The target is a STAS domain-containing protein from Gammaproteobacteria, possibly a single domain of a larger protein.

Target sequence: MSGARIVKRQQDELRVEGDLVFETVGPLLSEGVSLFGGGSRITIDLAGVGAIDSAGVALLLEWLSRARERGCSIAFRDVPDALWRIARLSNLDSLLPVAD

The binder is an antibody Fv with a heavy chain (HC) and a light chain (LC), each numbered sequentially.

Starting design: VH: EVQLQESGPSLVKPSQTLSLTCSVTGDSYKNVRQSWIRKFPGNKLEYMGYIFTKTDIYYHPSLKSRISITRDTSKNQYYLQLNSVTTEDTATYYCAREQLKYWGQGTSVTVSS VL: DIVLTQSPATLSVTPGDSVSLSCRASQSIDFFLHWYQQKSHESPRLLIKYANMLRSGIPSRFSGSGSGTDFTLSINSVETEDFGMYFCQQSDSLPPTFGGGTKLEIK

The site spans strand residues Arg9 and Arg15, loops around Ala47–Gly50, Asp78–Pro80 and Asp100, and a helix bearing Asp81, Trp84, Arg85 and Arg88. Antibody residues below carry HC or LC, while unlabelled residues belong to the target. Each variant is built on the incumbent, the best design so far, and compared with it. All structures and outcomes are computational predictions, and none has been measured.

## Variant 1: HC N31D/K101W

HC Asn31 hydrogen-bonds through its backbone to Arg15. HC Lys101 forms salt bridges with Asp78 and Asp100, though it lies near the like-charged Arg77. The variant underperforms badly in silico and yields no reliable pose. Tryptophan cannot replace those salt bridges, a plausible cost, but either mutation could be responsible.

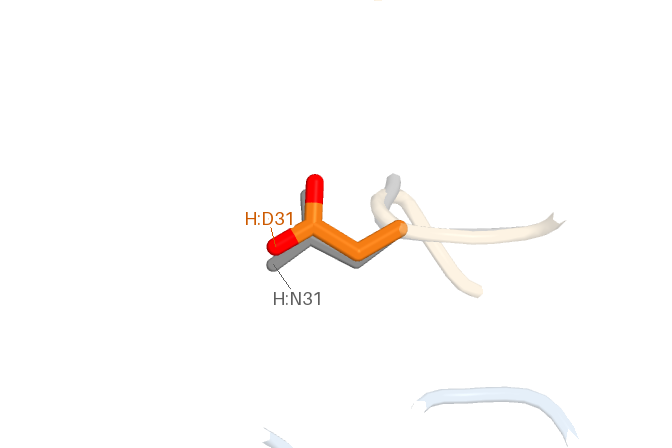
HC N31D overlaid on the earlier pose, with no target residue close enough to draw; close-ups show old side chains gray, new ones orange and target residues blue. Dashes in these pictures mark polar contacts in a single prediction; the text goes by what most predictions agree on, which may be fewer bonds.

## Variant 2: HC Y29E/LC D30Q

HC Tyr29 lies against Arg9 and Arg15, hydrogen-bonding to the former, and LC Asp30 pairs with Arg88. Predicted affinity falls sharply, and the complex cannot be modelled with confidence. Losing both an aromatic surface and a complementary charge may be too much, even though glutamate could in principle pair with arginine.

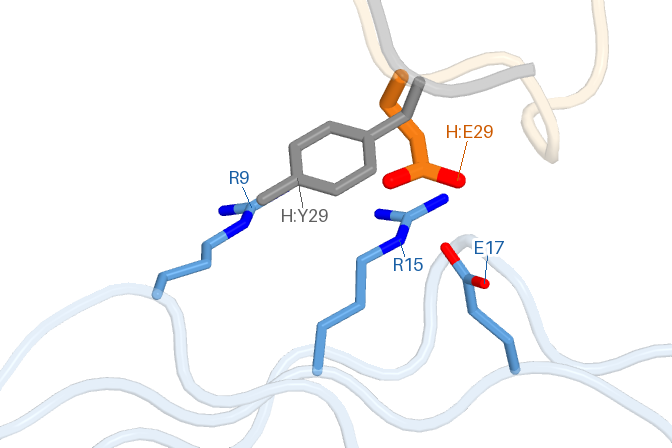
HC Y29E overlaid on the earlier pose, with Arg9, Arg15 and Glu17.

## Variant 3: HC D56N/LC A51V

Neither HC Asp56 nor LC Ala51 makes steady contact with the target. This variant ranks better and becomes the incumbent. The new residues also stay off the interface, while HC Asn31 gains packing against Gly48 and LC Asp92 loses its salt bridge to Arg85. These contacts do not explain the gain, which may be indirect.

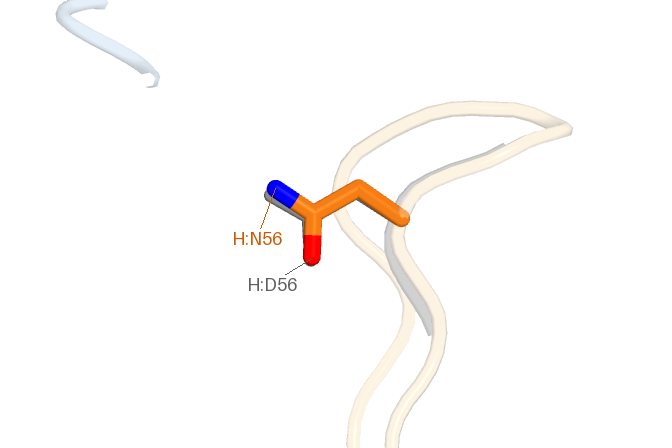
HC D56N, with no target residue close enough to draw.

## Variant 4: LC Y50L

LC Tyr50, in CDR-L2, hydrogen-bonds to Asp81 and the Val79 backbone while resting against Asp81 and Trp84. Leucine is far inferior by the score, and no dependable pose emerges. It is hydrophobic but has neither hydroxyl nor flat ring, so this single mutation suggests that the position needs one or both.

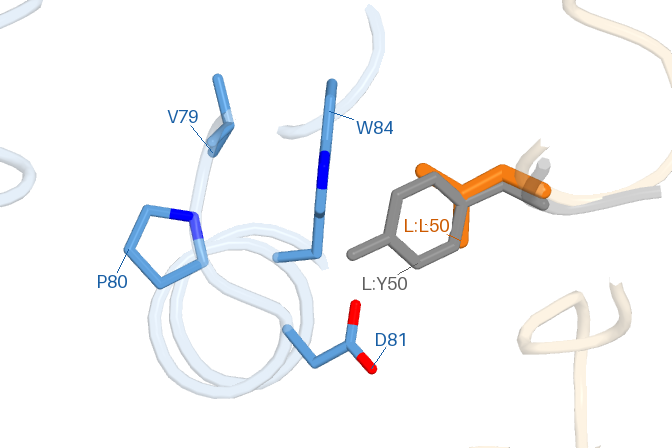
LC Y50L with Val79, Pro80, Asp81 and Trp84.

## Variant 5: LC F31I/D92E

LC Phe31 lies against Trp84 and Arg88, and LC Asp92 makes a backbone hydrogen bond to Arg85. Predicted affinity is essentially unchanged, so the incumbent stays. LC Ile31 keeps only the Arg88 contact, while the longer LC Glu92 retains the backbone bond and adds a salt bridge to Arg85. The loss and gain may cancel.

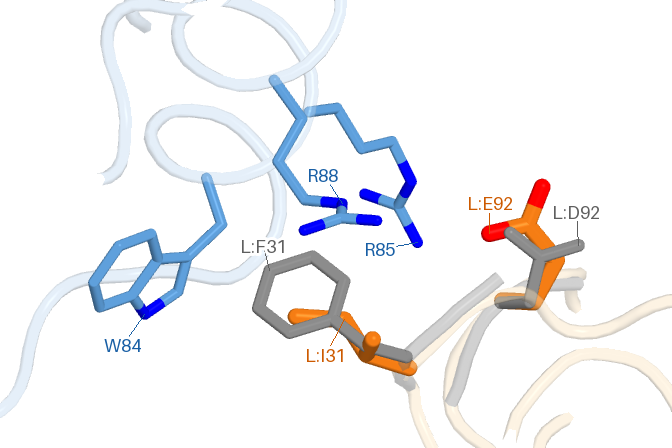
LC F31I/D92E with Trp84, Arg85 and Arg88.

## Variant 6: HC K30T/K54D

HC Lys30 in CDR-H1 and HC Lys54 in CDR-H2 have no persistent target contacts. The variant outperforms the incumbent in silico, and both mutations carry forward. Neither replacement engages the target, but HC Val32 now meets Ala47 as HC Asn31 leaves Gly48. Reducing positive charge may suit an arginine-rich site, though the two mutations cannot be separated.

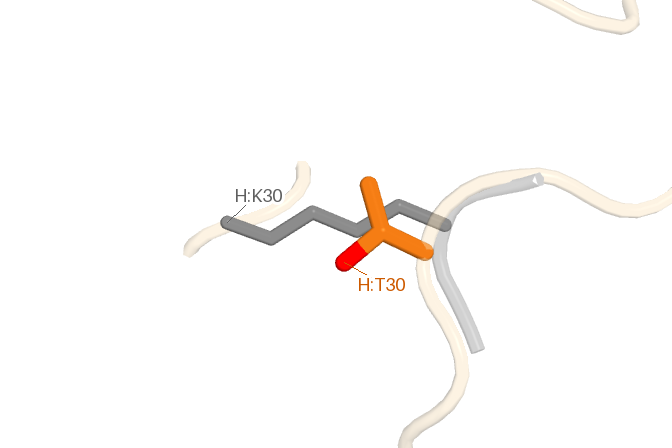
HC K30T, with no target residue near enough to show.

## Variant 7: HC V32I

HC Val32 sits against Ala47. With isoleucine the design ranks about level, and valine is retained. HC Ile32 only grazes Arg15 and Ala47. HC Asn31 gains contact with Glu17 and Gly48, but HC Arg33 loses its hydrogen bond to the Val49 backbone. The extra carbon seems to rearrange contacts without net benefit.

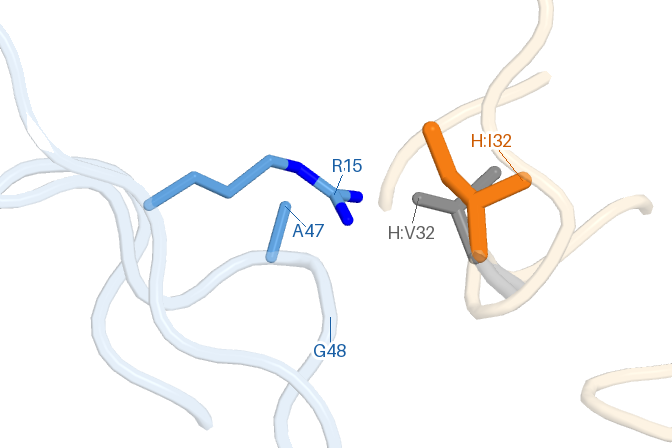
HC V32I with Arg15, Ala47 and Gly48.

## Variant 8: LC D30Q/L54P

LC Asp30 lies against Arg88 and forms a salt bridge with it, whereas LC Leu54 just brushes Asp100. The pair ranks far worse. LC Gln30 has no steady contact, LC Pro54 remains marginal, and HC Arg33 loses its bond to Val49. The missing charge pair is a likely cost, although proline could also strain CDR-L2.

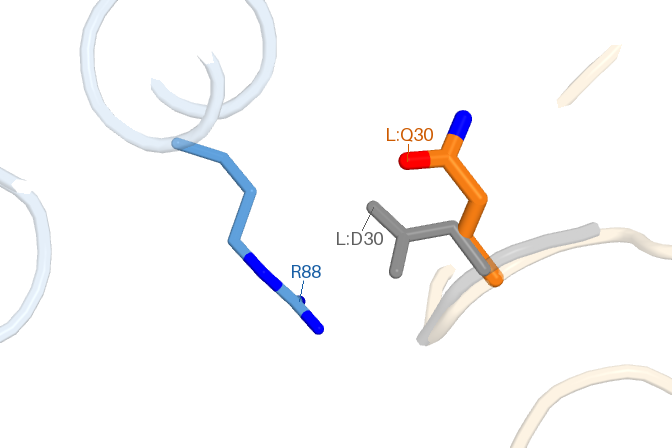
LC D30Q with Arg88.

## Variant 9: HC D27Y/LC F32H

HC Asp27 makes only glancing contact with Arg15, while LC Phe32 covers Asp81, Trp84 and Arg85. Predicted affinity falls. HC Tyr27 finds no steady partner, and LC His32 contacts Trp84 alone. LC Tyr50 loses its hydrogen bonds and LC Phe31 leaves Arg88, despite new HC contacts at Gly50, Val79 and Pro80. The smaller, more polar ring may loosen the light chain's hold on the helix.

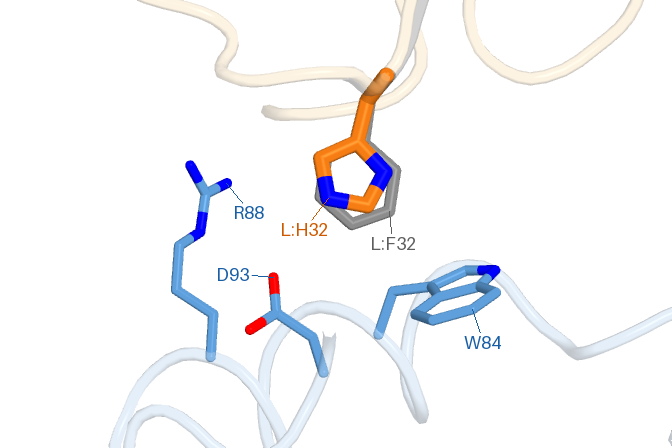
LC F32H, with the old binder overlaid on the new pose, alongside Trp84, Arg88 and Asp93.

## Variant 10: LC P96L

LC Pro96, in CDR-L3, has no lasting contact with the target. Leucine is superior by the score and joins the incumbent. It makes no steady contact either, but HC Tyr29 gains packing against Gly48 and HC Lys101 gains a salt bridge to Asp100, a pairing also seen in the starting design. This part of CDR-L3 typically faces the heavy chain, so leucine may adjust how the chains sit together.

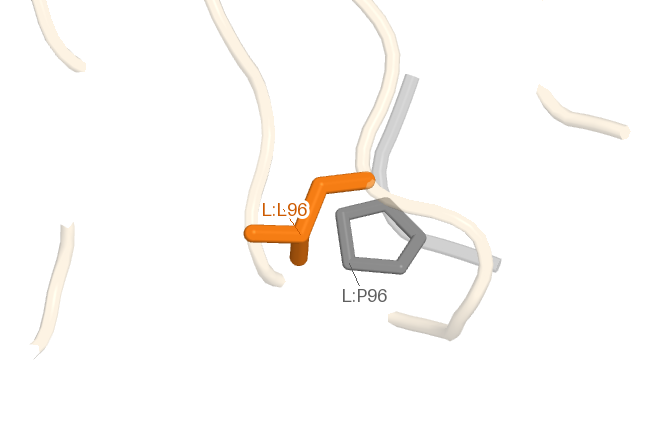
LC P96L, with no target residue within drawing range.

## Variant 11: LC R55Y

LC Arg55 lies at the edge of the interface, only lightly touching Asp100. Tyrosine underperforms by a wide margin in silico. It makes no steady contact, HC Asp27 loses a salt bridge to Arg15, and HC Tyr29 shifts from Asp45 and Ala47 toward Arg9. Arginine may help position the antibody through attraction to Asp100, though its slight contact hardly explains so large a drop.

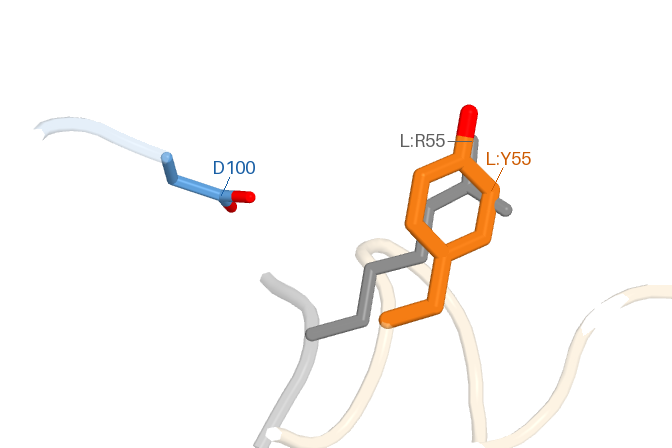
LC R55Y with Asp100.

## Variant 12: HC Y29W/LC D30Y

In the incumbent, HC Tyr29 lies against Arg15, Ala47 and Gly48 and hydrogen-bonds to Asp45, while LC Asp30 pairs with Arg88. The variant ranks worse. HC Trp29 keeps that packing, extends it to Glu17 and Asp45, and hydrogen-bonds to Glu17 instead. LC Tyr30 touches Arg88 without a salt bridge, and HC Lys101 loses its bridge to Asp100. Broader packing apparently fails to repay the lost charge pairs.

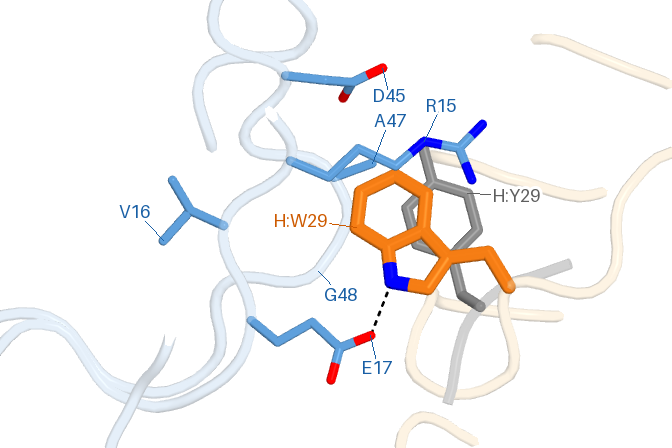
HC Y29W with Arg15, Glu17, Asp45, Ala47 and Gly48.

## Variant 13: HC Y29K/LC D30N

These mutations replace the HC tyrosine bonded to Asp45 and the LC aspartate paired with Arg88. Predicted affinity falls steeply, leaving no trustworthy pose. Lysine probably fits poorly near Arg9 and Arg15, and asparagine keeps aspartate's size without its charge. Either could contribute.

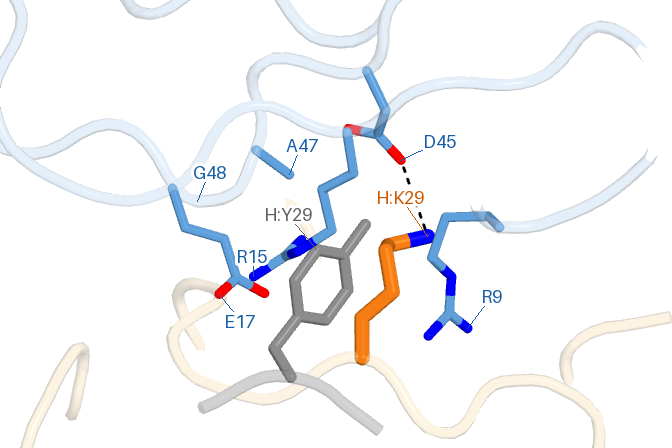
HC Y29K with Arg9, Arg15, Glu17 and Asp45.

## Variant 14: LC Y50L/S91D

LC Tyr50 hydrogen-bonds to Val79 and Asp81 and rests on Trp84. LC Ser91 also bonds to Asp81 and, through its backbone, to Arg85. The combination is far inferior by the score, and its binding mode is unresolved. LC Y50L was already very costly alone. Aspartate beside Asp81 might add repulsion, but its share is unknown.

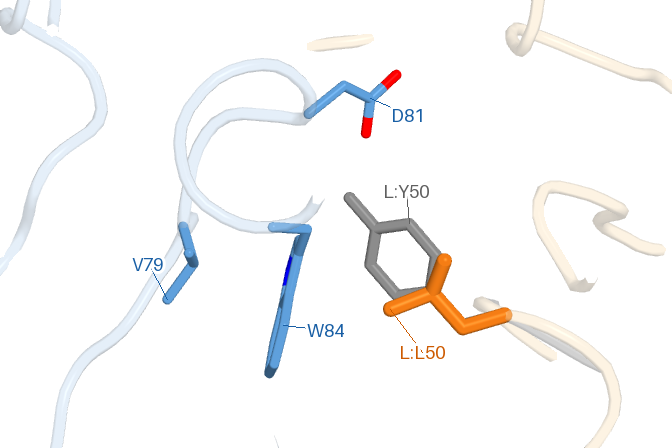
LC Y50L overlaid on the earlier pose, with Val79, Asp81 and Trp84.

## Variant 15: HC Y29F/LC D30M

HC Tyr29 contacts Arg15, Asp45, Ala47 and Gly48, and LC Asp30 supplies the salt bridge to Arg88. This variant ranks much worse. HC Phe29 touches only Arg15 and Glu17, and LC Met30 meets Leu89 instead of Arg88. HC contacts with Ala47 and Val49 are lost, although LC Asp92 regains its bridge to Arg85. The missing hydroxyl and charge may both have helped hold the pose.

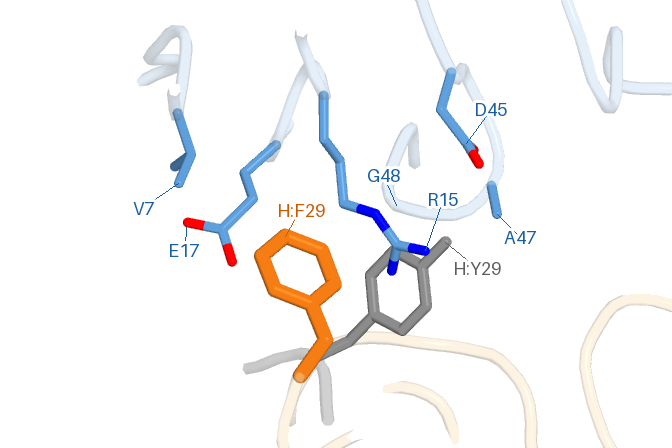
HC Y29F with Arg15, Glu17, Asp45, Ala47 and Gly48.

## Variant 16: HC D27T/LC S56M

HC Asp27 forms a salt bridge with Arg15, and LC Ser56 lies against Asp100, hydrogen-bonding through its backbone. In silico, the variant underperforms severely. LC Met56 preserves both contacts, but HC Thr27 disengages, and HC Tyr29 leaves Asp45, Ala47 and Gly48 for Arg9. This points to the lost acid, without isolating it.

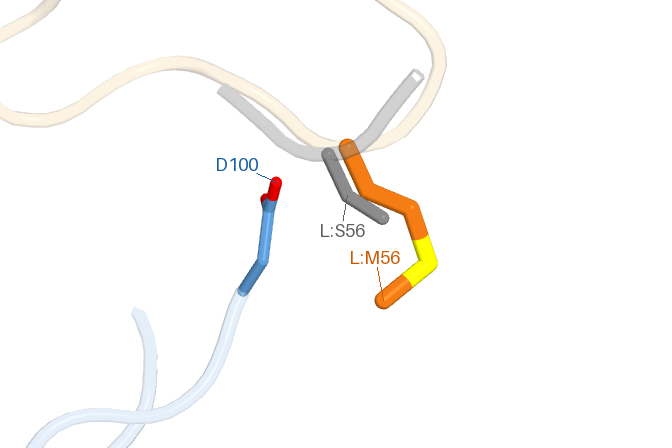
LC S56M with Asp100.

## What the predictions favor

The best design is variant 10, carrying HC K30T/K54D/D56N and LC A51V/P96L. It ranks far better than the start and has a confidently predicted interface. None of its mutated residues steadily contacts the target, so the gains appear indirect.

Final design: VH: EVQLQESGPSLVKPSQTLSLTCSVTGDSYTNVRQSWIRKFPGNKLEYMGYIFTDTNIYYHPSLKSRISITRDTSKNQYYLQLNSVTTEDTATYYCAREQLKYWGQGTSVTVSS VL: DIVLTQSPATLSVTPGDSVSLSCRASQSIDFFLHWYQQKSHESPRLLIKYVNMLRSGIPSRFSGSGSGTDFTLSINSVETEDFGMYFCQQSDSLPLTFGGGTKLEIK

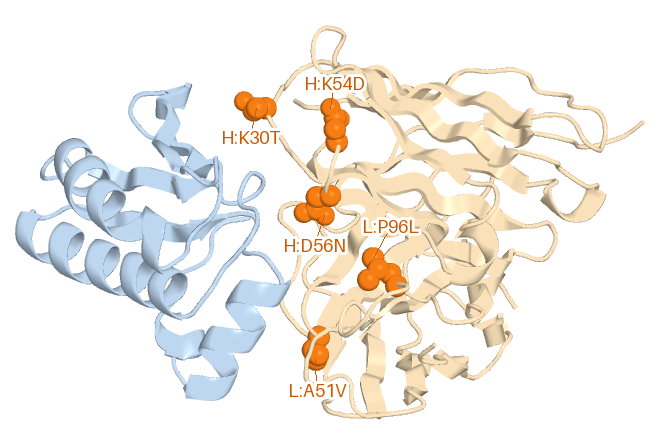
The final complex, with the target pale blue, the binder pale orange and side chains that differ from the start as orange spheres.

On the helix, the predictions favor aromatic rings around Trp84 and hydrogen-bond donors for Asp81. LC Tyr50 provides both, supported by the ring of LC Phe32 and the hydroxyl of LC Ser91. LC positions 31 and 92 seem more tolerant, at least when changed together. Across the strands and the Ala47–Gly50 loop, the modelled interface relies on HC Tyr29 bonding to Asp45, hydrophobic contact from HC Val32 and HC Phe52, and HC Arg33 bonding to the Val49 backbone.

Around these, the predictions favor complementary charges: HC Asp27 for Arg15, LC Asp30 for Arg88, HC Lys101 for Asp78 and Asp100, and LC Arg55 near Asp100. The clearest changes to avoid are LC Y50L and LC R55Y, each tested alone. Replacing HC Tyr29 or neutralizing the other charged positions also accompanies lower predicted affinity every time, though always alongside a second mutation. The models reward keeping these contacts and varying the residues just behind them.